# Editing a minibinder against a Streptosporangium polyketide cyclase

The target is a polyketide cyclase / dehydrase and lipid transport protein from Streptosporangium, or possibly one domain of it.

Target sequence: MPKVTLHHTFHVRNTPGALQAHLSQPQSYVGLSPLVVAVRDVSTVDGETRYVSVERLRLLGLVRYESLVKVTLRSTPETVEGEATAPGGVRLGYRFTLRERDGGTEVEDRLVVQSWNRTLLGRAARRAREAQLARAGVLAARLG

Starting binder: DFEDFLLEILRSAGIRSKNELIAFAAKVDNKARDVLNGGDDDDDDDYDEAYDDLAFAYQAVAVYLRNSQ

Predicted starting complex, target first:
Amino acid sequence: MPKVTLHHTFHVRNTPGALQAHLSQPQSYVGLSPLVVAVRDVSTVDGETRYVSVERLRLLGLVRYESLVKVTLRSTPETVEGEATAPGGVRLGYRFTLRERDGGTEVEDRLVVQSWNRTLLGRAARRAREAQLARAGVLAARLG
Amino acid sequence: DFEDFLLEILRSAGIRSKNELIAFAAKVDNKARDVLNGGDDDDDDDYDEAYDDLAFAYQAVAVYLRNSQ
Repeated sequence: MPKVTLHHTFHVRNTPGALQAHLSQPQSYVGLSPLVVAVRDVSTVDGETRYVSVERLRLLGLVRYESLVKVTLRSTPETVEGEATAPGGVRLGYRFTLRERDGGTEVEDRLVVQSWNRTLLGRAARRAREAQLARAGVLAARLG
Repeated sequence: DFEDFLLEILRSAGIRSKNELIAFAAKVDNKARDVLNGGDDDDDDDYDEAYDDLAFAYQAVAVYLRNSQ
């Protein structure tokens, strides 16, 4: 299956525990990724949280549409990991790795986007990269 | 599946008939012309983005035509 791997590392002036707690809450993702407008159907069983992320997307400025993304989220003290399935056959895996550094937290943001459809993969990866870069600034504003 | 996803996007744009699809395709063509003539003066990465979106939109049009009678 074709895939794109995306990496971004940034620093936030807060503790790894504060970031982990924030990123473990599905509601925190509203506005964190600029495309995520709502979170629904949250449930947590045995440390695994499942929810639906509602994303609003555009095509050429001609069409606005919603994508309902099913997400499974798991956390450790040092990581927040998720797996997502989007309509049209896109899978997305994410992992935040949180390390104390220089009086704050170094955040490693890793995304893997996969699809058999190369056009859809290109679009999804571009959107994922934009979101990855944007959420660094949002986290710094919220917690830094 | 992918084809159903494309049809749903077109429904979100209000496309429910062949005539509405033809009007949408004309708007996509206008966007394509703008991209080819440098109407968007962003960098090279933005050209790649526009071409990917155009390919996706044309695929949606083709899927609709294939699935209509």

All structures and outcomes here are computed rather than measured, with each effect judged by comparing how predicted interfaces score.

## Helices 1 and 3 along the target surface

Trial 1 changes binder alanine 50 to glutamine and aspartate 52 to glutamate, both in helix 3. Ala50 grazes target Leu60, and Asp52 forms a salt bridge with target Arg126. Computed binding goes down, so the starting design remains the incumbent. The variant has no reliable pose. Since glutamate keeps the charge, added length at either position is a possible cause.

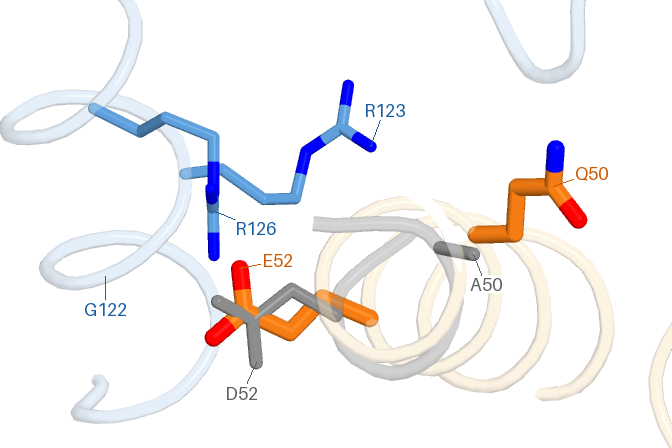
Binder aspartate 52 to glutamate and alanine 50 to glutamine, with old side chains gray, new ones orange, and target Gly122, Arg123 and Arg126 blue. Throughout, dashed lines are the polar contacts of just the one model drawn; only those that persist from model to model count as bonds in the text.

Trial 2 edits helix 1, taking isoleucine 9 to methionine and serine 12 to tyrosine. Both original residues rest against target Tyr65, in a strand. Predicted binding is weaker, and the binder cannot be placed with confidence. A ring may crowd the space that serine occupies, or flexible methionine may fit less snugly than isoleucine.

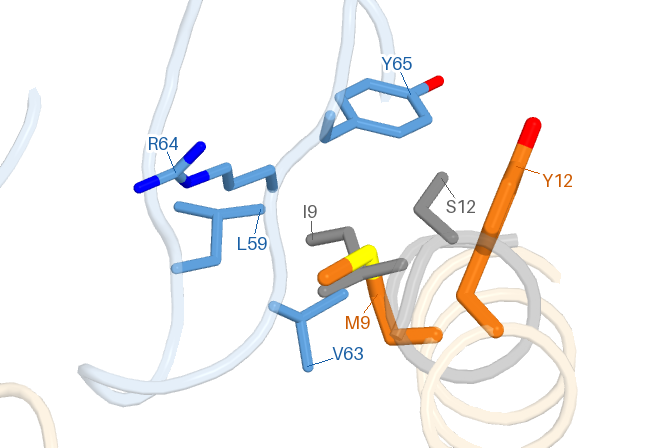
Binder isoleucine 9 to methionine and serine 12 to tyrosine, near target Leu59, Val63 and Tyr65.

Trial 3 changes leucine 54 to methionine and phenylalanine 56 to tyrosine in helix 3. Leu54 touches target Leu60, while Phe56 sits among target Leu59, Thr119, Leu120 and Arg123. The modelled interaction gets much weaker, leaving no dependable contacts to inspect. Burying a hydroxyl beside leucines could be costly, though the methionine may share the blame.

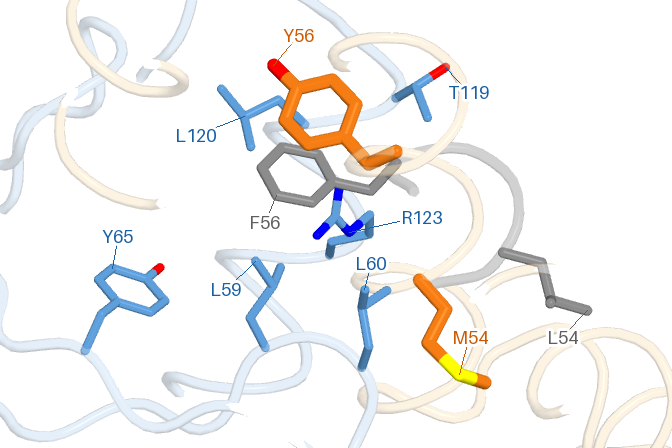
Binder phenylalanine 56 to tyrosine and leucine 54 to methionine, with target Leu59, Leu60, Thr119, Leu120 and Arg123.

Trial 4 pairs phenylalanine 2 to methionine, in helix 1, with alanine 50 to valine. Phe2 lies against target Asn117 and Leu120, and Ala50 brushes target Leu60. Computed binding is essentially unchanged, and the incumbent stays. Met2 keeps the Leu120 contact but not the one with Asn117, and Val50 still only skims Leu60. Both positions seem to tolerate these nonpolar replacements.

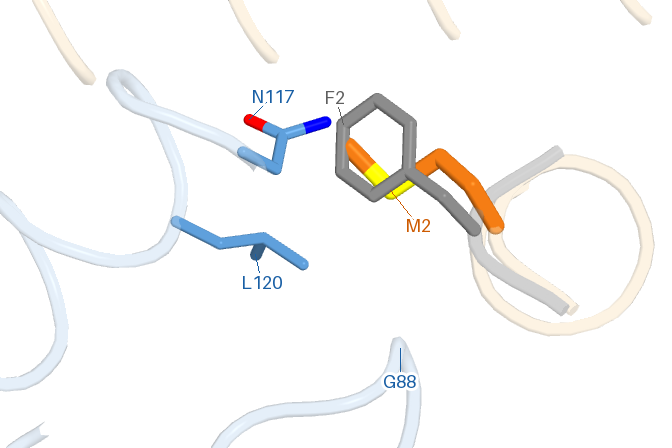
Binder phenylalanine 2 to methionine, beside target Gly88, Asn117 and Leu120.

Trial 5 takes serine 12 to isoleucine, next to target Tyr65, and phenylalanine 56 to glutamine, where the ring spans target Leu59 and the helix bearing Leu120. The predicted effect is strongly negative, and no trustworthy pose emerges. Polar glutamine probably suits those leucines poorly, and a branched side chain at 12 may add strain.

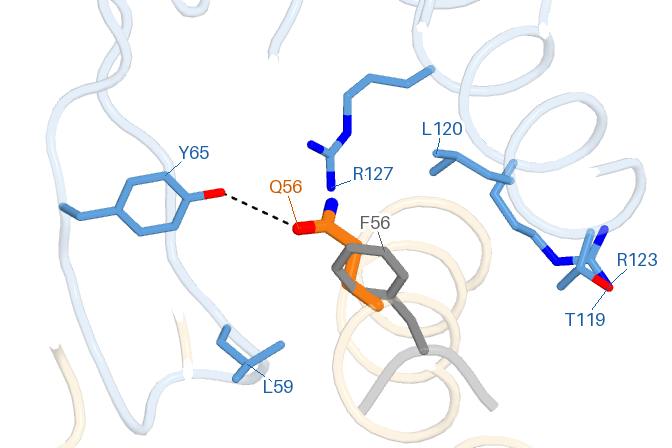
Binder phenylalanine 56 to glutamine, among target Leu59, Thr119, Leu120 and Arg123.

## The target strand at Leu62 and Val63

Trial 6 changes serine 12 to phenylalanine and, in helix 2, phenylalanine 24 to lysine. Ser12 meets target Tyr65, and Phe24 covers target Leu62 and Val63. The variant is far inferior by the score, with its placement uncertain. A likely cost is putting a charge against nonpolar strand residues, perhaps compounded by bulk at 12.

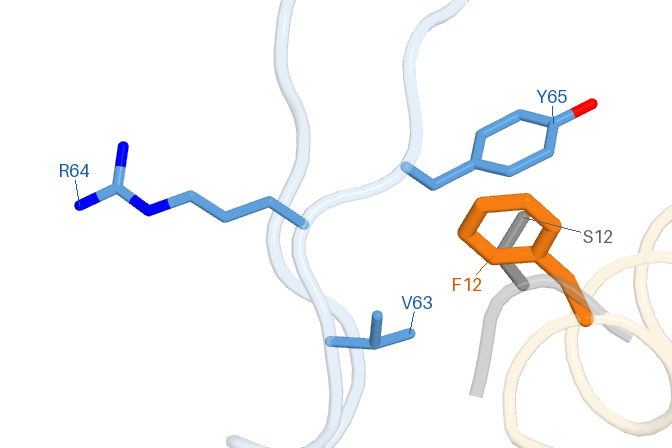
Binder serine 12 to phenylalanine, facing target Val63, Arg64 and Tyr65.

Trial 7 combines phenylalanine 24 to isoleucine, over target Leu62 and Val63, with phenylalanine 56 to tryptophan, in the site around target Leu59 and Leu120. Computed binding goes down sharply, and the starting design is still the incumbent. The prediction settles on no clear arrangement. Both replacements are hydrophobic, so shape presumably matters: isoleucine may fall short of the strand, or tryptophan may overfill its site.

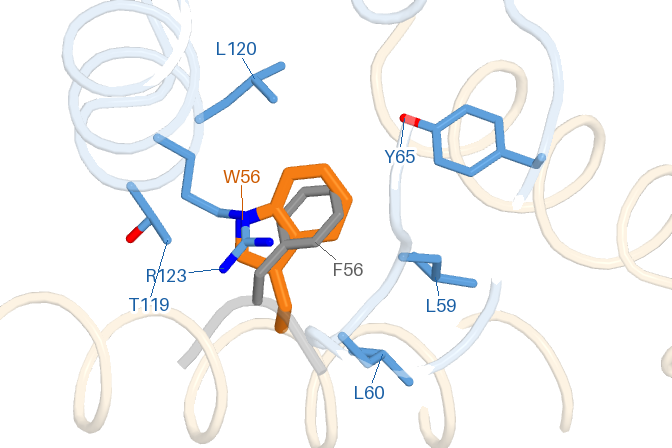
Binder phenylalanine 56 to tryptophan, with target Leu59, Thr119, Leu120 and Arg123.

## The arginines of the target helix

Trial 8 changes glutamate 8 to histidine in helix 1 and aspartate 53 to glutamate in helix 3. Glu8 has no consistent target partner. Asp53 touches target Leu59 and Leu60 and forms salt bridges with target Arg123 and Arg127. Predicted binding is stronger, and this variant becomes the incumbent.

His8 makes a hydrogen bond to the backbone of target Glu66. Glu53 retains the aspartate's contacts, adds packing against Arg123, and hydrogen-bonds to the backbone of Leu60. The extra methylene plausibly helps the acid span the gap between the target's loop and helix, but either edit could account for the gain.

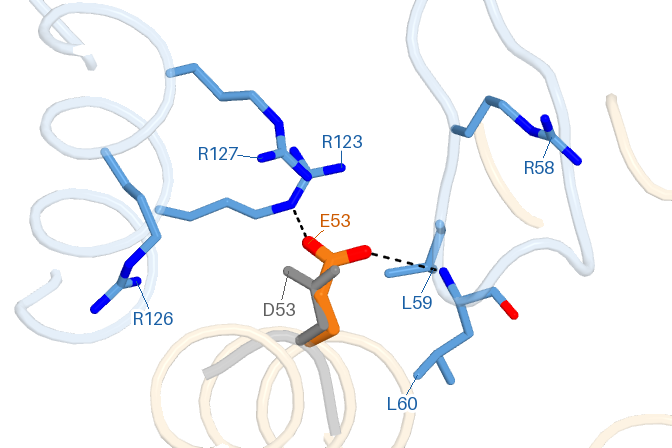
Binder aspartate 53 to glutamate, with target Leu59, Leu60, Arg123 and Arg127.

Trial 9 takes aspartate 48 to alanine and phenylalanine 56 to isoleucine, both in helix 3. Asp48 hardly reaches target Arg126, while Phe56 contacts target Leu59, Thr119, Leu120 and Arg123. The modelled interaction gets much stronger, and both edits join the incumbent.

Ile56 keeps the ring's partners, and the backbone of Ala48 accepts a hydrogen bond from Arg126. Binder Glu49 trades simple packing on Arg126 for a salt bridge and no longer sits near the like charge of target Glu130. In helix 1, Phe5 gains target Leu120 and Ile9 gains target Val63, while Phe2 loses target Gly88. A compact hydrophobe at 56 may let the binder seat more closely, and removing Asp48 may free Arg126 to pair with Glu49. The trial does not separate these possibilities.

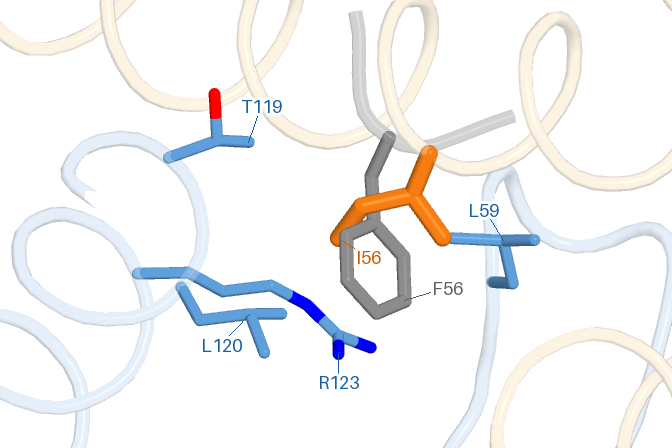
Binder phenylalanine 56 to isoleucine, surrounded by target Leu59, Thr119, Leu120 and Arg123.

## The binder's N-terminus and flanks

Trial 10 changes aspartate 1 to serine at the binder's tip and binder valine 63 to threonine in helix 3. Asp1 has only a glancing contact with target Gly88, and binder Val63 has no regular target contact. The predicted effect is about neutral, so neither edit is kept. Ser1 and Thr63 engage the target no more than their predecessors, which probably explains the result.

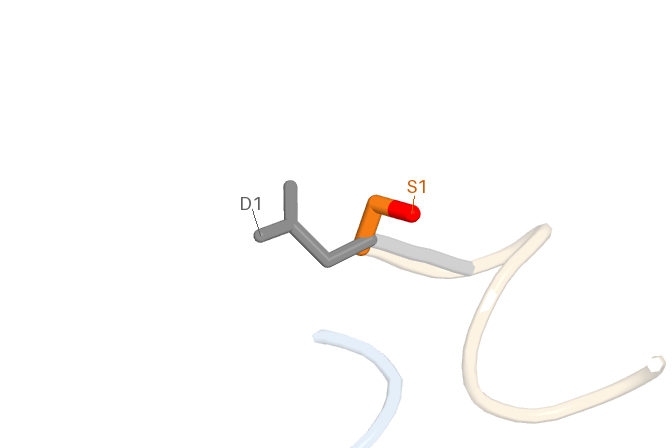
Binder aspartate 1 to serine, with no target residue near enough to draw.

Trial 11 edits helix 2, with lysine 18 to leucine and asparagine 30 to aspartate. Neither original residue holds a contact with the target. Computed binding stays roughly level, and the incumbent stands. Leu18 and Asp30 also find no partner, suggesting that a more negative binder gains little unless the charge is placed by the target's arginines.

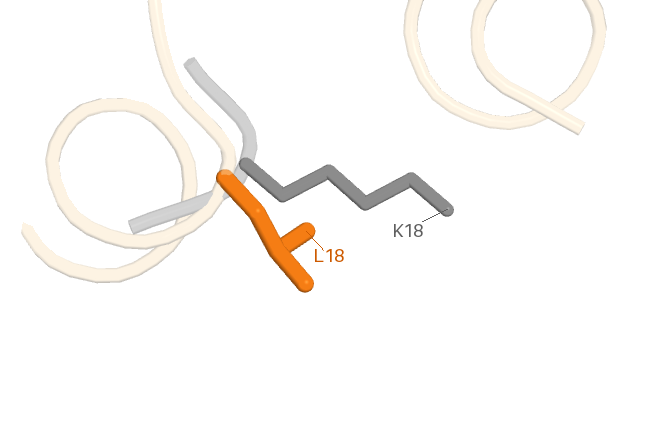
Binder lysine 18 to leucine, with the target too distant to appear.

## Around target Tyr65, Leu60 and the neighbouring helix

Trial 12 changes phenylalanine 5 to tryptophan in helix 1 and glutamate 49 to lysine in helix 3. Phe5 nestles among target Tyr65, Pro87, Gly88 and Leu120, and Glu49 forms salt bridges with target Arg126 and Arg127. By the score, the result is inferior to the incumbent.

Trp5 keeps the same neighbours, but Lys49 merely leans on Arg126. The backbone hydrogen bond from binder Ala48 to Arg126 disappears, as does the packing of binder Glu53 on target Arg123. Charge reversal beside the arginines is the likelier cause, although the larger ring is not tested alone.

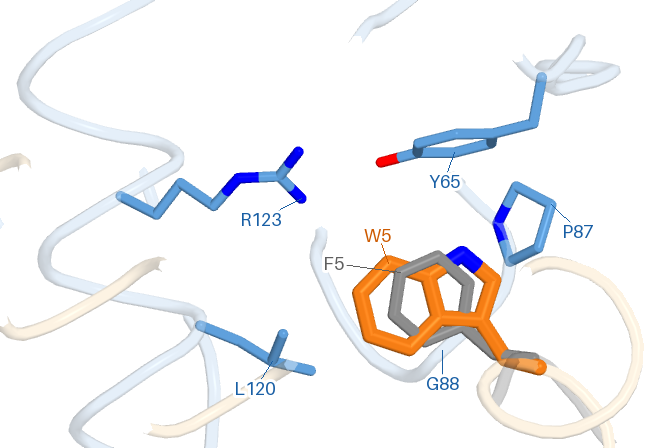
Binder phenylalanine 5 to tryptophan, among target Tyr65, Pro87, Gly88 and Leu120.

Trial 13 takes isoleucine 22 to arginine in helix 2 and alanine 55 to threonine in helix 3. Ile22 makes no lasting target contact, and Ala55 just reaches target Thr119. Predicted binding is much weaker. There is no reliable pose, and the old contacts do not explain so large a loss. Arginine might disturb the binder's own fold, or threonine might crowd Thr119.

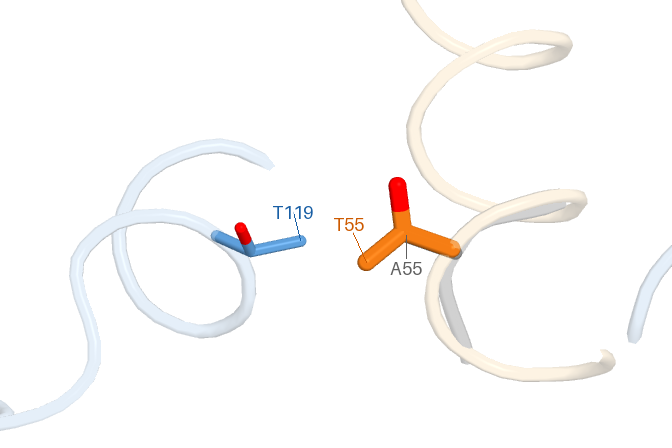
Binder alanine 55 to threonine, next to target Thr119.

Trial 14 combines serine 12 to tyrosine with valine 28 to tryptophan in helix 2. Ser12 abuts target Tyr65, and Val28 rests on target Leu60. Computed binding goes down steeply, and the binder's position becomes uncertain. Both edits put large rings where small residues already touch the target, so they may wedge the surfaces apart.

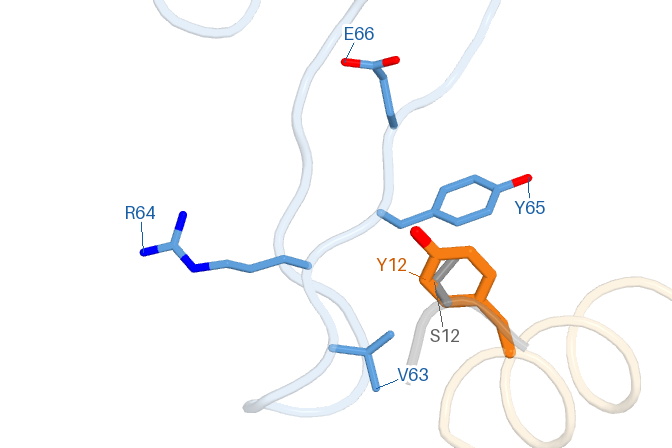
Binder serine 12 to tyrosine, alongside target Val63, Arg64, Tyr65 and Glu66.

Trial 15 changes phenylalanine 2 to serine and alanine 48 to tyrosine. Phe2 touches target Leu120, and the Ala48 backbone hydrogen-bonds to target Arg126. The predicted effect is negative. Ser2 exchanges the Leu120 contact for a hydrogen bond to the backbone of target Gly88. Tyr48 only grazes Arg126, while binder Glu49 loses its salt bridge to that arginine and again lies near target Glu130. The new hydrogen bond apparently cannot repay the lost packing and charge pairing.

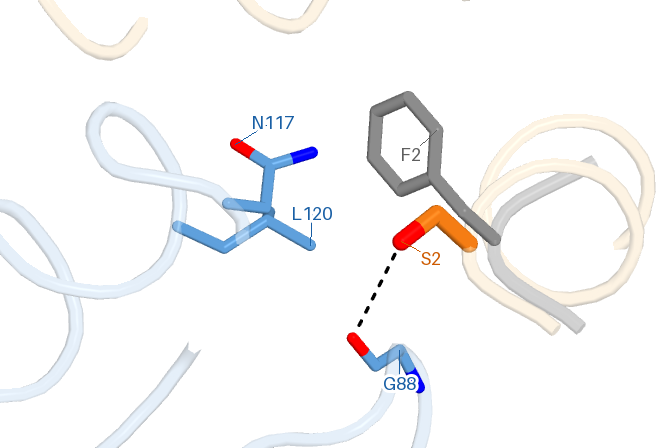
Binder phenylalanine 2 to serine, near target Gly88, Asn117 and Leu120.

Trial 16 takes isoleucine 9 to phenylalanine and glutamate 53 to tyrosine. Ile9 fits against target Leu59, Val63 and Tyr65, and Glu53 links target Leu59 and Leu60 with Arg123 and Arg127. The modelled interaction gets far weaker, without a credible pose. Tyrosine cannot replace the acid's salt bridges, and a ring at 9 may be too large for its space.

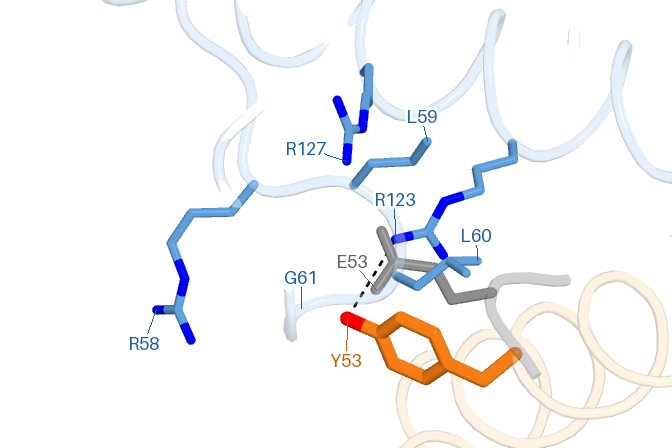
Binder glutamate 53 to tyrosine, with target Leu59, Leu60, Arg123 and Arg127.

Trial 17 changes phenylalanine 5 to serine and serine 12 to tryptophan in helix 1. Both original residues touch target Tyr65, and Phe5 also meets target Pro87, Gly88 and Leu120. Predicted binding is far weaker, and the incumbent is retained.

Ser5 reaches only Pro87, while Trp12 lies on target Tyr65 and Glu66. In helix 3, Ala48 loses its hydrogen bond to target Arg126, and Glu49 loses its salt bridges to target Arg126 and Arg127. Emptying the Phe5 site while adding bulk at 12 may tilt the binder enough to break these distant contacts.

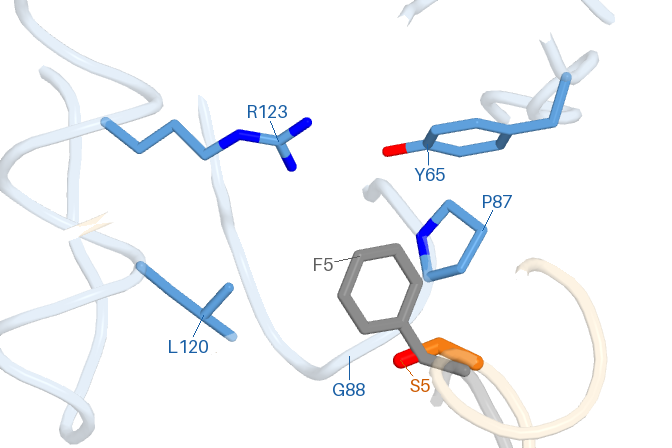
Binder phenylalanine 5 to serine, with target Tyr65, Pro87, Gly88 and Leu120.

## The whole interface

The best design is the incumbent from trial 9, carrying glutamate 8 to histidine, aspartate 48 to alanine, aspartate 53 to glutamate and phenylalanine 56 to isoleucine. Its predicted binding is far stronger than that of the starting design, and its interface is modelled with confidence.

Final binder: DFEDFLLHILRSAGIRSKNELIAFAAKVDNKARDVLNGGDDDDDDDYAEAYDELAIAYQAVAVYLRNSQ

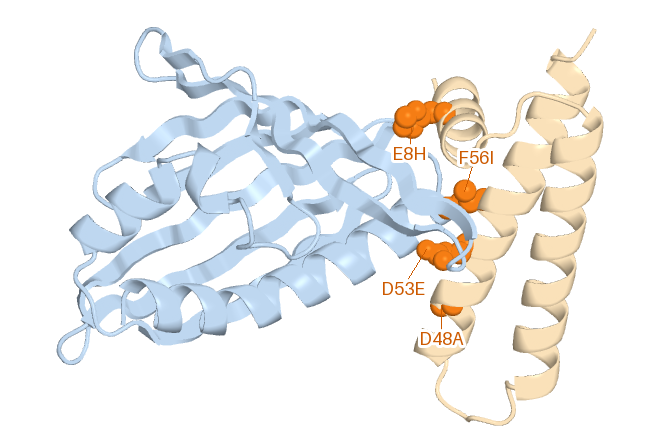
The final complex, with the target pale blue, the binder pale orange, and side chains that differ from the start as orange spheres.

The predictions favor a binder that covers the target's nonpolar stretch from Leu59 to Tyr65 and presents acids to the arginines beside it. The covering comes from an aromatic residue at binder position 5, hydrophobes such as Ile9, Phe24, Val28 and Leu54, and the long side chains of Lys27 and Lys31. Target Leu120 is met by a nonpolar residue at 2 and a compact, branched hydrophobe at 56.

On the polar side, they favor binder Glu49, Asp52 and Glu53 facing target Arg123, Arg126 and Arg127. A small residue at 48 accompanies the backbone hydrogen bond to Arg126, and binder His8 reaches the backbone of target Glu66.

The predictions argue against enlarging binder Ser12, putting large rings at 9, 28 or 48, using aromatic or polar residues at 56, and giving up the rings at 5 and 24 or the acids at 49 and 53. Because every trial pairs edits, these preferences are inferences, best supported at the repeatedly varied positions 12 and 56.